Scientist: The target is the DUF3124 domain-containing protein from Desulfarculus baarsii: MMNFWGSIMRHCTRALLAALLTLTVWLPAQAQPQTSSGQLVYVPAYSHIYHGDKPNEFLLTITISVRNADPWRPLELTMLEYRGSDGRVLKSFLDKPLSIAPLAATRFVVAESDAHGGSGACFLVRWRAGQPINQPVIQAVMIGARANQGISFICEGQPLVEAK

The starting minibinder is: EQFFFKLKNGFAIARREGNSYILTAYRYDKDKKKFVLLQKSRIYFHNFDGKLSRFEIDEDNNDFFIHFFFSQ

Predicted structure:
């Protein structure tokens, strides 16, 4: 027969286990790798930003990077457009679809001296795959340097919801 | 230490962290009936004299004007 203390310990153990189970249910889900067979991706970009009262343009080199984060399957880039602040296409980097092998990457550069994009520029990137794969990592890296001063930042790609 | 900017179709928040600012911008998506993330960036400033005294974001014709000032 269970003694008084043994009964208390068993109830406390059950309560602790139930609390642990409810805690695990309430823990925020860790970011899961999402899969997709294709996306249209918007990436903010900046050919320059502004400083001082005149103001002065601080010119930036832009690197648009597309990384295939899937270890097993290739993806196809079908469109990579650089667009100015007015939304017009300034450059299309692809003449034809570009295949990116598993864990491989590609990049394109907009020169520091090229201010045509403005501070409201973007890249519009379309990719597809023959089946759902881990989504690529698509980023714009801005780096500017003049004299001994520097500015750096990254803009992450934002997948768009396409109208049907 | 945190700045809020109303934009035409959204808002932005700039939060100071040491020698950097974290810029978070949202746009309202009518189809989803919620604000969606447009940009989240940590902007580093290297070897500027003084303190970042003003950071402004303005929107004109869908153009984002990031404008910064250093002062003593």
């Amino acid at each position: 027969m269970m003694n008084f203390w043994g009964s208390i310990m068993r109830h406390c153990t059950r309560a602790l286990l139930a609390a642990l189970l409810t805690l695990t249910v309430w823990l925020p889900a860790q970011a899961q790798p999402q899969t997709s067979s294709g996306q249209l991706v918007y990436v903010p970009a900046y050919s320059h930003i502004y400083h001082g009262d005149k103001p002065n343009e601080f010119l930036l080199t832009i690197t648009i990077s597309v990384r295939n984060a899937d270890p097993w399957r290739p993806l196809e880039l079908t469109m990579l457009e650089y667009r100015g602040s007015d939304g017009r296409v300034l450059k299309s980097f692809l003449d034809k679809p570009l295949s990116i092998a598993p864990l491989a990457a590609t990049r394109f550069v907009v020169a520091e001296s090229d201010a045509h994009g403005g501070s409201g520029a973007c890249f519009l990137v379309r990719w597809r795959a023959g089946q759902p794969i881990n989504q690529p990592v698509i980023q714009a890296v801005m780096i500017g340097a003049r004299a001994n001063q520097g500015i750096s930042f990254i803009c992450e790609g934002q997948p768009l919801v396409e109208a049907k | 230490e945190q700045f809020f900017f109303k934009l035409k179709n959204g808002f932005a928040i700039a939060r100071r962290e040491g020698n950097s600012y974290i810029l978070t911008a949202y746009r309202y998506d009518k189809d989803k009936k919620k604000f969606v993330l447009l940009q989240k960036s940590r902007i580093y400033f290297h070897n500027f004299d003084g303190k970042l005294s003003r950071f402004e974001i303005d929107e004109d014709n869908n153009d984002f004007f990031i404008h910064f000032f250093f002062s003593q």

Colleague: The structures here are all computed, so every effect on binding is a prediction, not a measurement.

Scientist: What happens in the first trial, with Tyr44→Thr, Asn47→Gly and Ile66→Leu in the binder?

Colleague: Predicted affinity rises, and this becomes the parent sequence. Thr44 keeps the backbone hydrogen bond to target Ser152, while Gly47 gives up a hydrogen bond to target Asn148. Leu66 retains target Tyr46 and Ile49 and adds Phe153, a hydrophobic patch suited to leucine. Binder Lys40 also gains backbone pairing with target Glu156. No single swap can take the credit.

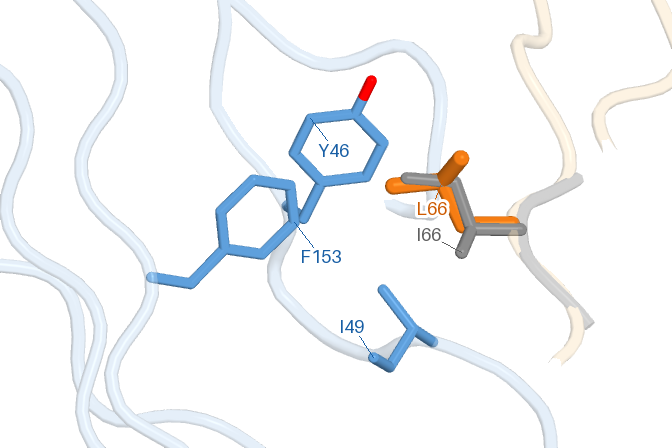
Ile66→Leu beside target Tyr46, Ile49 and Phe153, with the old side chain gray, the new one orange and target residues blue. Only one of the repeated predictions is pictured each time, with dashes for its possible hydrogen bonds; the discussion ignores those that don't recur across predictions.

Scientist: What about Gln39→Leu?

Colleague: It is predicted to impair binding severely. On the binder's fourth strand, Gln39 rests against target Pro44 and Tyr46 and hydrogen-bonds to the tyrosine. Leucine's side chain cannot make that bond, a possible cause, though no reliable bound arrangement emerges to inspect.

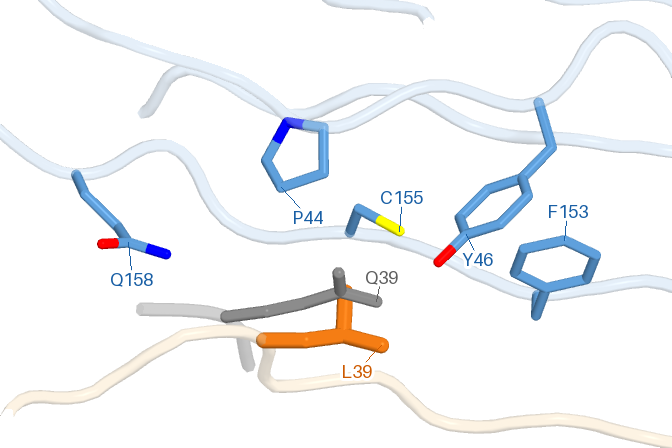
Gln39→Leu with target Pro44, Tyr46, Phe153, Cys155 and Gln158.

Scientist: And Leu38→Lys, Gln39→Met and Phe45→Tyr together?

Colleague: The calculation strongly disfavors them, and the binder's placement is again uncertain. In the parent, Leu38 only grazes the target, and Phe45 lies against target Ile151. Methionine lacks the amide of Gln39, but the other swaps could also contribute.

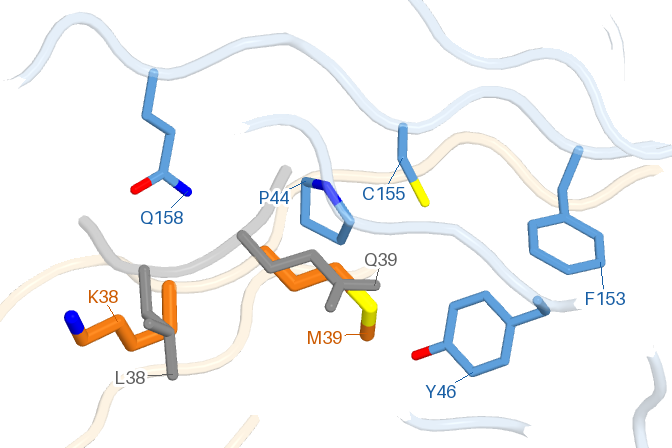
Gln39→Met and Leu38→Lys with target Pro44, Tyr46, Phe153, Cys155 and Gln158.

Scientist: How does Phe65→Asp fare on the binder's sixth strand?

Colleague: It is predicted to boost binding and joins the parent sequence. Aspartate keeps phenylalanine's contact with target Tyr50 and adds a hydrogen bond to target Ser119. That polar partnership may outweigh losing the ring, along with binder His67's contacts with target His51 and Gly52.

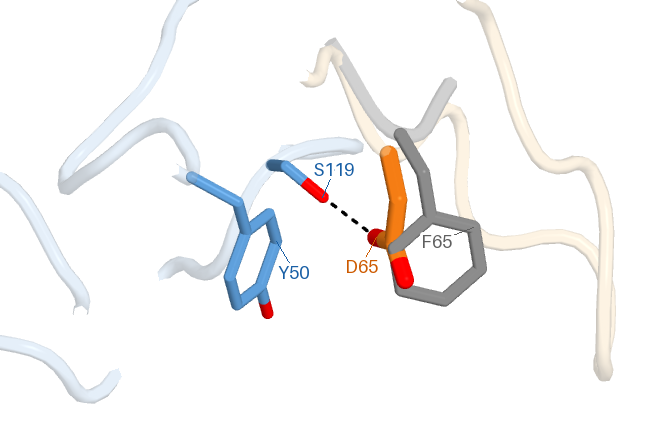
Phe65→Asp beside target Tyr50 and Ser119.

Scientist: What do Ala14→Leu and Ala25→Met do?

Colleague: The pair is predicted to be beneficial, and both carry forward. Neither alanine has a lasting target contact, nor does Leu14, and Met25 only brushes target Tyr46. Elsewhere, binder Asp63 gains hydrogen bonds to target Ser119. The larger side chains may firm up the binder's second and third strands, but their direct contacts explain little.

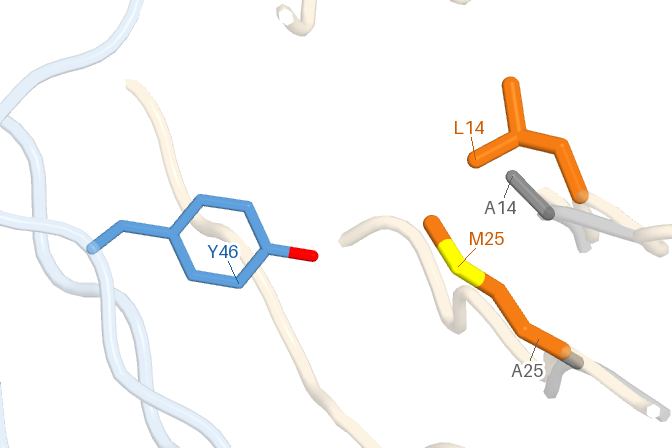
Ala25→Met and Ala14→Leu with target Tyr46.

Scientist: How about Asn62→Leu, in a binder loop?

Colleague: Predicted affinity falls sharply. Asn62 sits against target Ser85, whereas leucine finds no consistent partner, and binder Ser41 loses target Phe153 and Cys155. A polar residue may suit this loop's shape and its serine neighbor better.

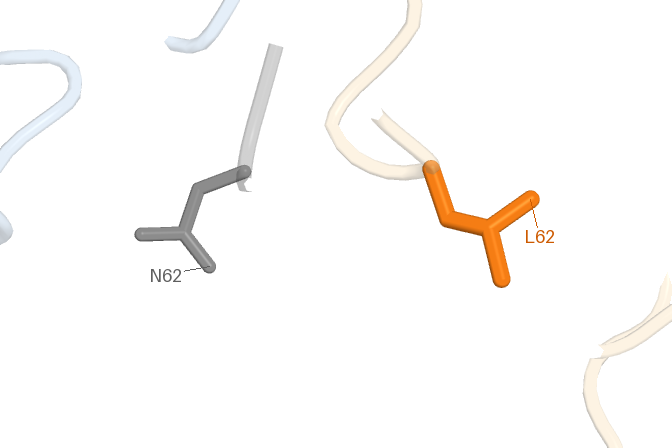
Asn62→Leu, with the old binder overlaid on the new pose and no target residue close enough to draw.

Scientist: And Phe48→Asn with Phe64→Tyr?

Colleague: They are predicted to diminish binding greatly. From its loop, Phe48 reaches target His51, Phe58, Gln149 and Ile151, while the small, polar asparagine merely skims target Asn148. Tyr64 preserves the backbone bonds to target Ser119. I suspect the lost aromatic packing, though neither swap is isolated.

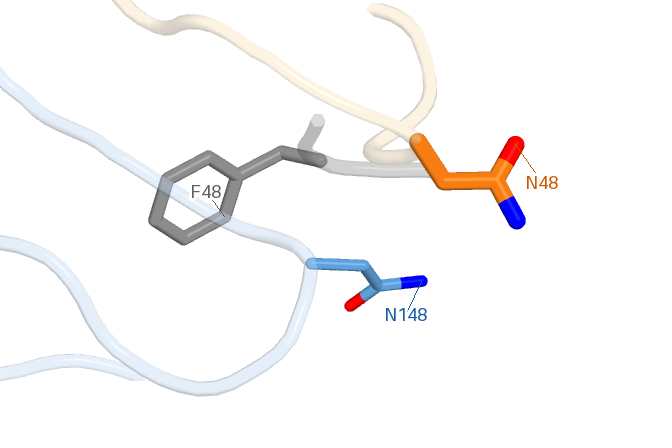
Phe48→Asn near target Asn148, with the old binder overlaid on the new pose.

Scientist: What comes of Lys40→Gln and Phe68→Ile?

Colleague: They are predicted to be neutral, so the parent sequence stands. Gln40 keeps the packing and backbone bond with target Glu156, suggesting the positive charge is dispensable. Ile68, still hydrophobic, retains target Ile49 and the backbone bonds to Tyr50 and Gly52, and adds contact with His51.

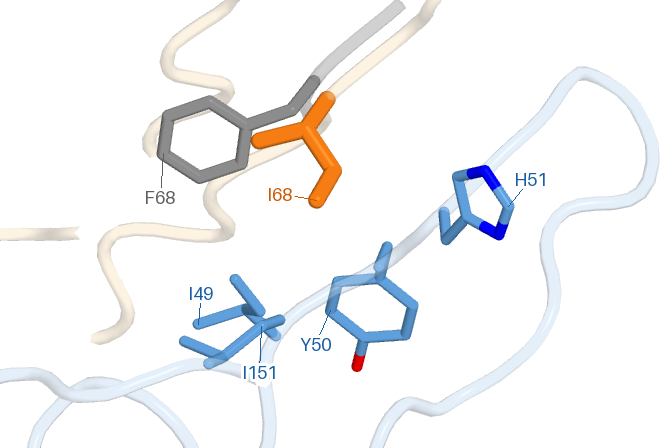
Phe68→Ile with target Ile49, Tyr50, His51 and Ile151.

Scientist: What if the swap is Phe68→Tyr?

Colleague: That is strongly disfavored by the calculation. Tyrosine touches target His51 but loses Ile49 and both backbone bonds. Since phenylalanine and isoleucine each fit, the added hydroxyl may be hard to accommodate, disturbing the strand pairing.

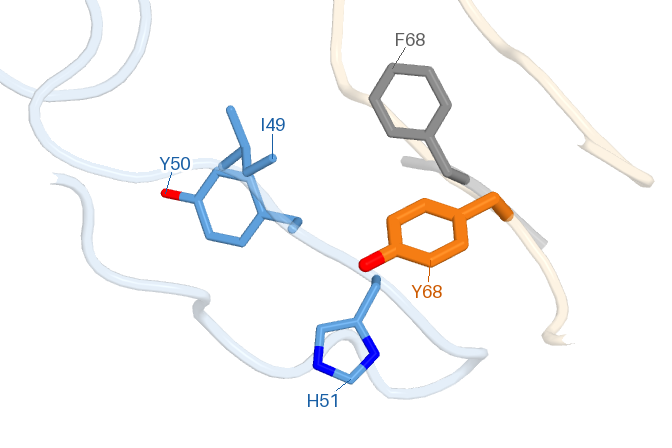
Phe68→Tyr with target Ile49, Tyr50 and His51.

Scientist: How do Lys32→Ala, Ile43→Val and Leu66→Val compare with the parent?

Colleague: Predicted affinity falls. Ala32 loses a faint contact with target Val161, and Val43 still meets target Phe153. Val66 keeps target Tyr46 and its backbone bond but no longer reaches Ile49 or Phe153. Valine may be too short there, although three residues change at once.

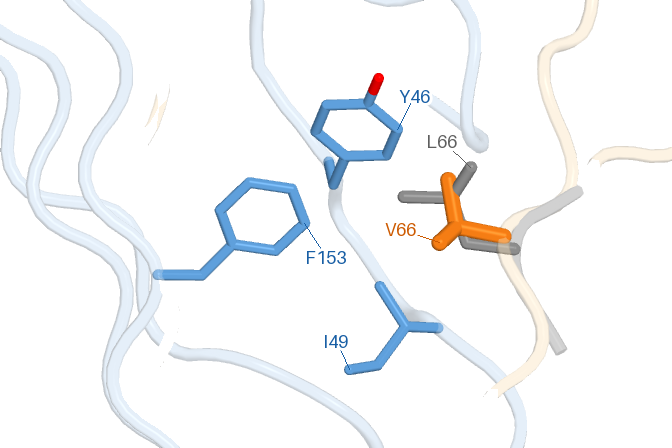
Leu66→Val with target Tyr46, Ile49 and Phe153.

Scientist: And Ser41→Thr, Arg42→Lys and Phe45→Tyr?

Colleague: These are predicted to be highly deleterious. Yet each keeps its target partners: Phe153 and Cys155 for Thr41, the Ile154 backbone for Lys42, and Ile151 for Tyr45. Nearby, binder Gln39, Lys40 and Phe48 each lose a contact. The strand may sit differently, but the contacts don't identify a culprit.

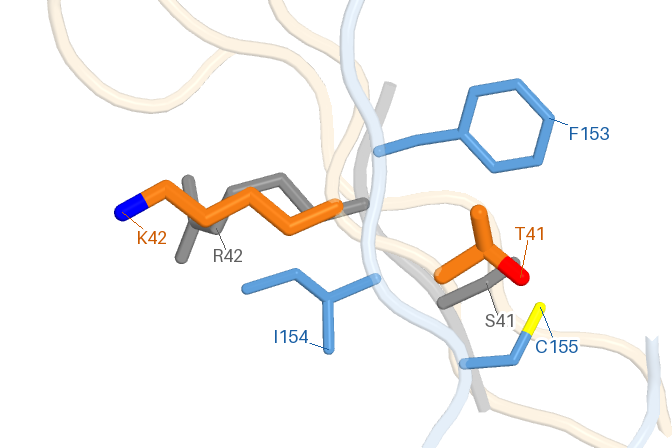
Ser41→Thr and Arg42→Lys with target Phe153, Ile154 and Cys155.

Scientist: What does Ser20→Ala do?

Colleague: Predicted affinity is essentially unchanged, and the parent keeps serine. Neither side chain at this third-strand position makes sustained contact with the target.

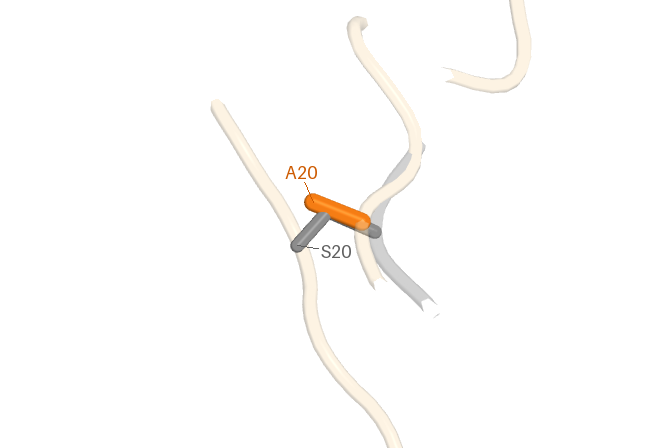
Ser20→Ala, with no target residue close enough to draw.

Scientist: What about Gln39→Leu paired with Leu66→Phe?

Colleague: The combination is predicted to impair binding greatly. Leu39 touches target Pro44 and Cys155 but loses Tyr46, hydrogen bond included. Phe66 keeps target Tyr46 and Ile49 but misses Phe153. Leu39 already fares badly alone, so phenylalanine's own effect remains unclear.

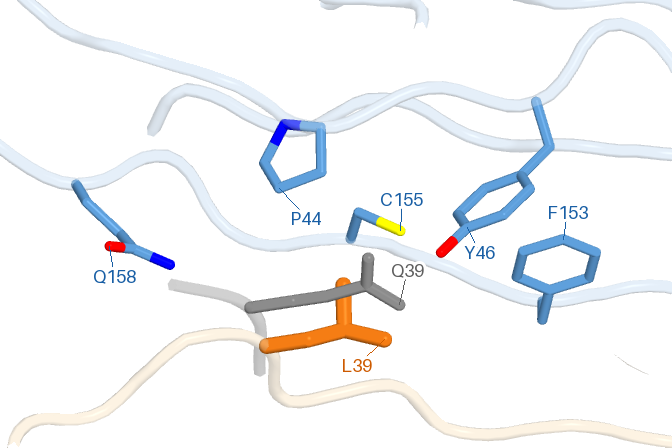
Gln39→Leu with target Pro44, Tyr46, Phe153, Cys155 and Gln158.

Scientist: And Leu66→Ile, restoring the starting residue?

Colleague: It is predicted to be neutral, and leucine stays. Here isoleucine reaches the same target trio of Tyr46, Ile49 and Phe153 and keeps the backbone bond to Tyr50. That cautions against crediting leucine for the first trial's gain.

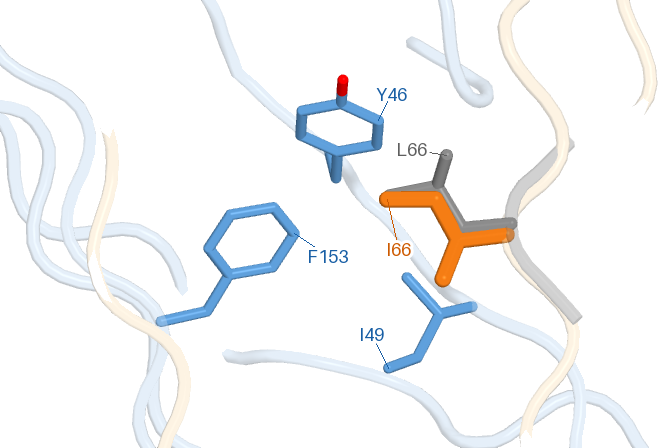
Leu66→Ile with target Tyr46, Ile49 and Phe153.

Scientist: How does Ser41→Val do?

Colleague: Predicted affinity falls steeply. Valine meets target Phe153 and Cys155 just as serine does, but binder Lys40 loses its backbone bond to target Glu156, and binder Leu37 leaves target Gln158. Valine, like threonine, branches close to the backbone, and the extra bulk may push the strands apart.

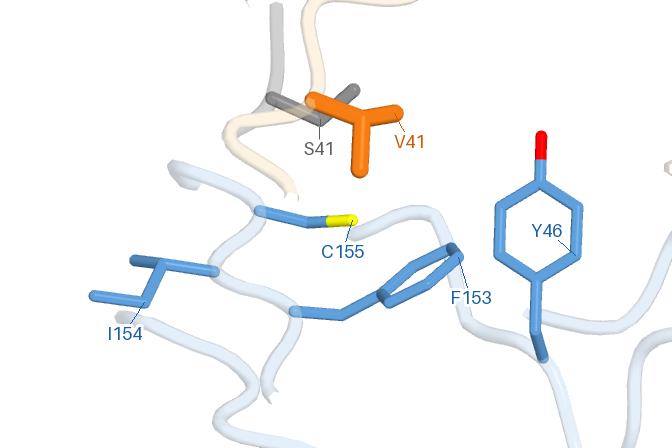
Ser41→Val with target Tyr46, Phe153, Ile154 and Cys155.

Scientist: And Gln39→Met with Ser41→Glu?

Colleague: The calculation heavily disfavors them. Met39 only grazes target Tyr46 and Gln158. Glu41 keeps target Phe153 and Cys155 and takes over hydrogen bonding to Tyr46, but binder Lys40 separates from target Glu156. Supplying that bond from a larger residue at 41 apparently does not compensate.

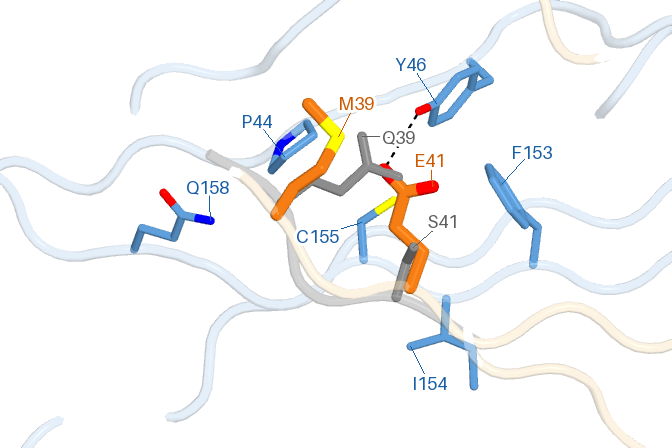
Ser41→Glu and Gln39→Met with target Pro44, Tyr46, Phe153, Ile154, Cys155 and Gln158.

Scientist: Which design is best overall?

Colleague: The one carrying Ala14→Leu, Ala25→Met, Tyr44→Thr, Asn47→Gly, Phe65→Asp and Ile66→Leu. It has a confidently modeled interface and is predicted to bind far better than the start: EQFFFKLKNGFAILRREGNSYILTMYRYDKDKKKFVLLQKSRITFHGFDGKLSRFEIDEDNNDFDLHFFFSQ

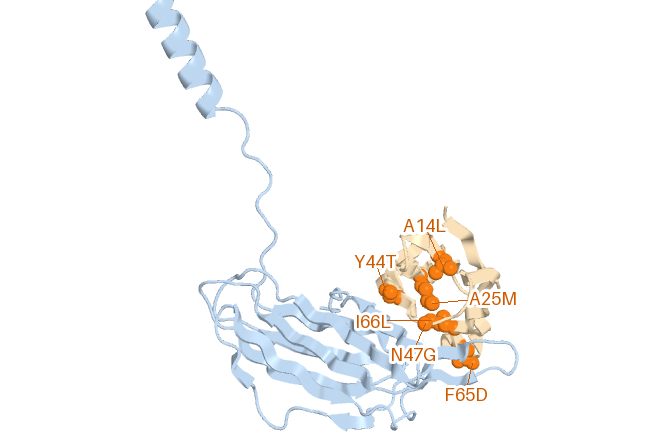
The final complex, with the target pale blue, the binder pale orange and side chains that differ from the start as orange spheres.

Scientist: So what does this target want from a binder?

Colleague: The predictions favor two strands pairing with its backbone: binder positions 40 to 46 along target Gly150 to Glu156, and 66 and 68 along target Tyr50 and Gly52. For hydrophobic packing, they favor leucine or isoleucine at 66, phenylalanine or isoleucine at 68, and probably an aromatic ring at 48. For polar contacts, they favor Gln39 at target Tyr46, Asn62 beside target Ser85, and Asp63 and Asp65 at target Ser119, with a small serine at 41.

They argue against leucine at 39 or 62, valine at 41 and tyrosine at 68. Met39, Thr41, Glu41, Tyr45, Asn48 and Val66 also look risky, though each appears only alongside other swaps.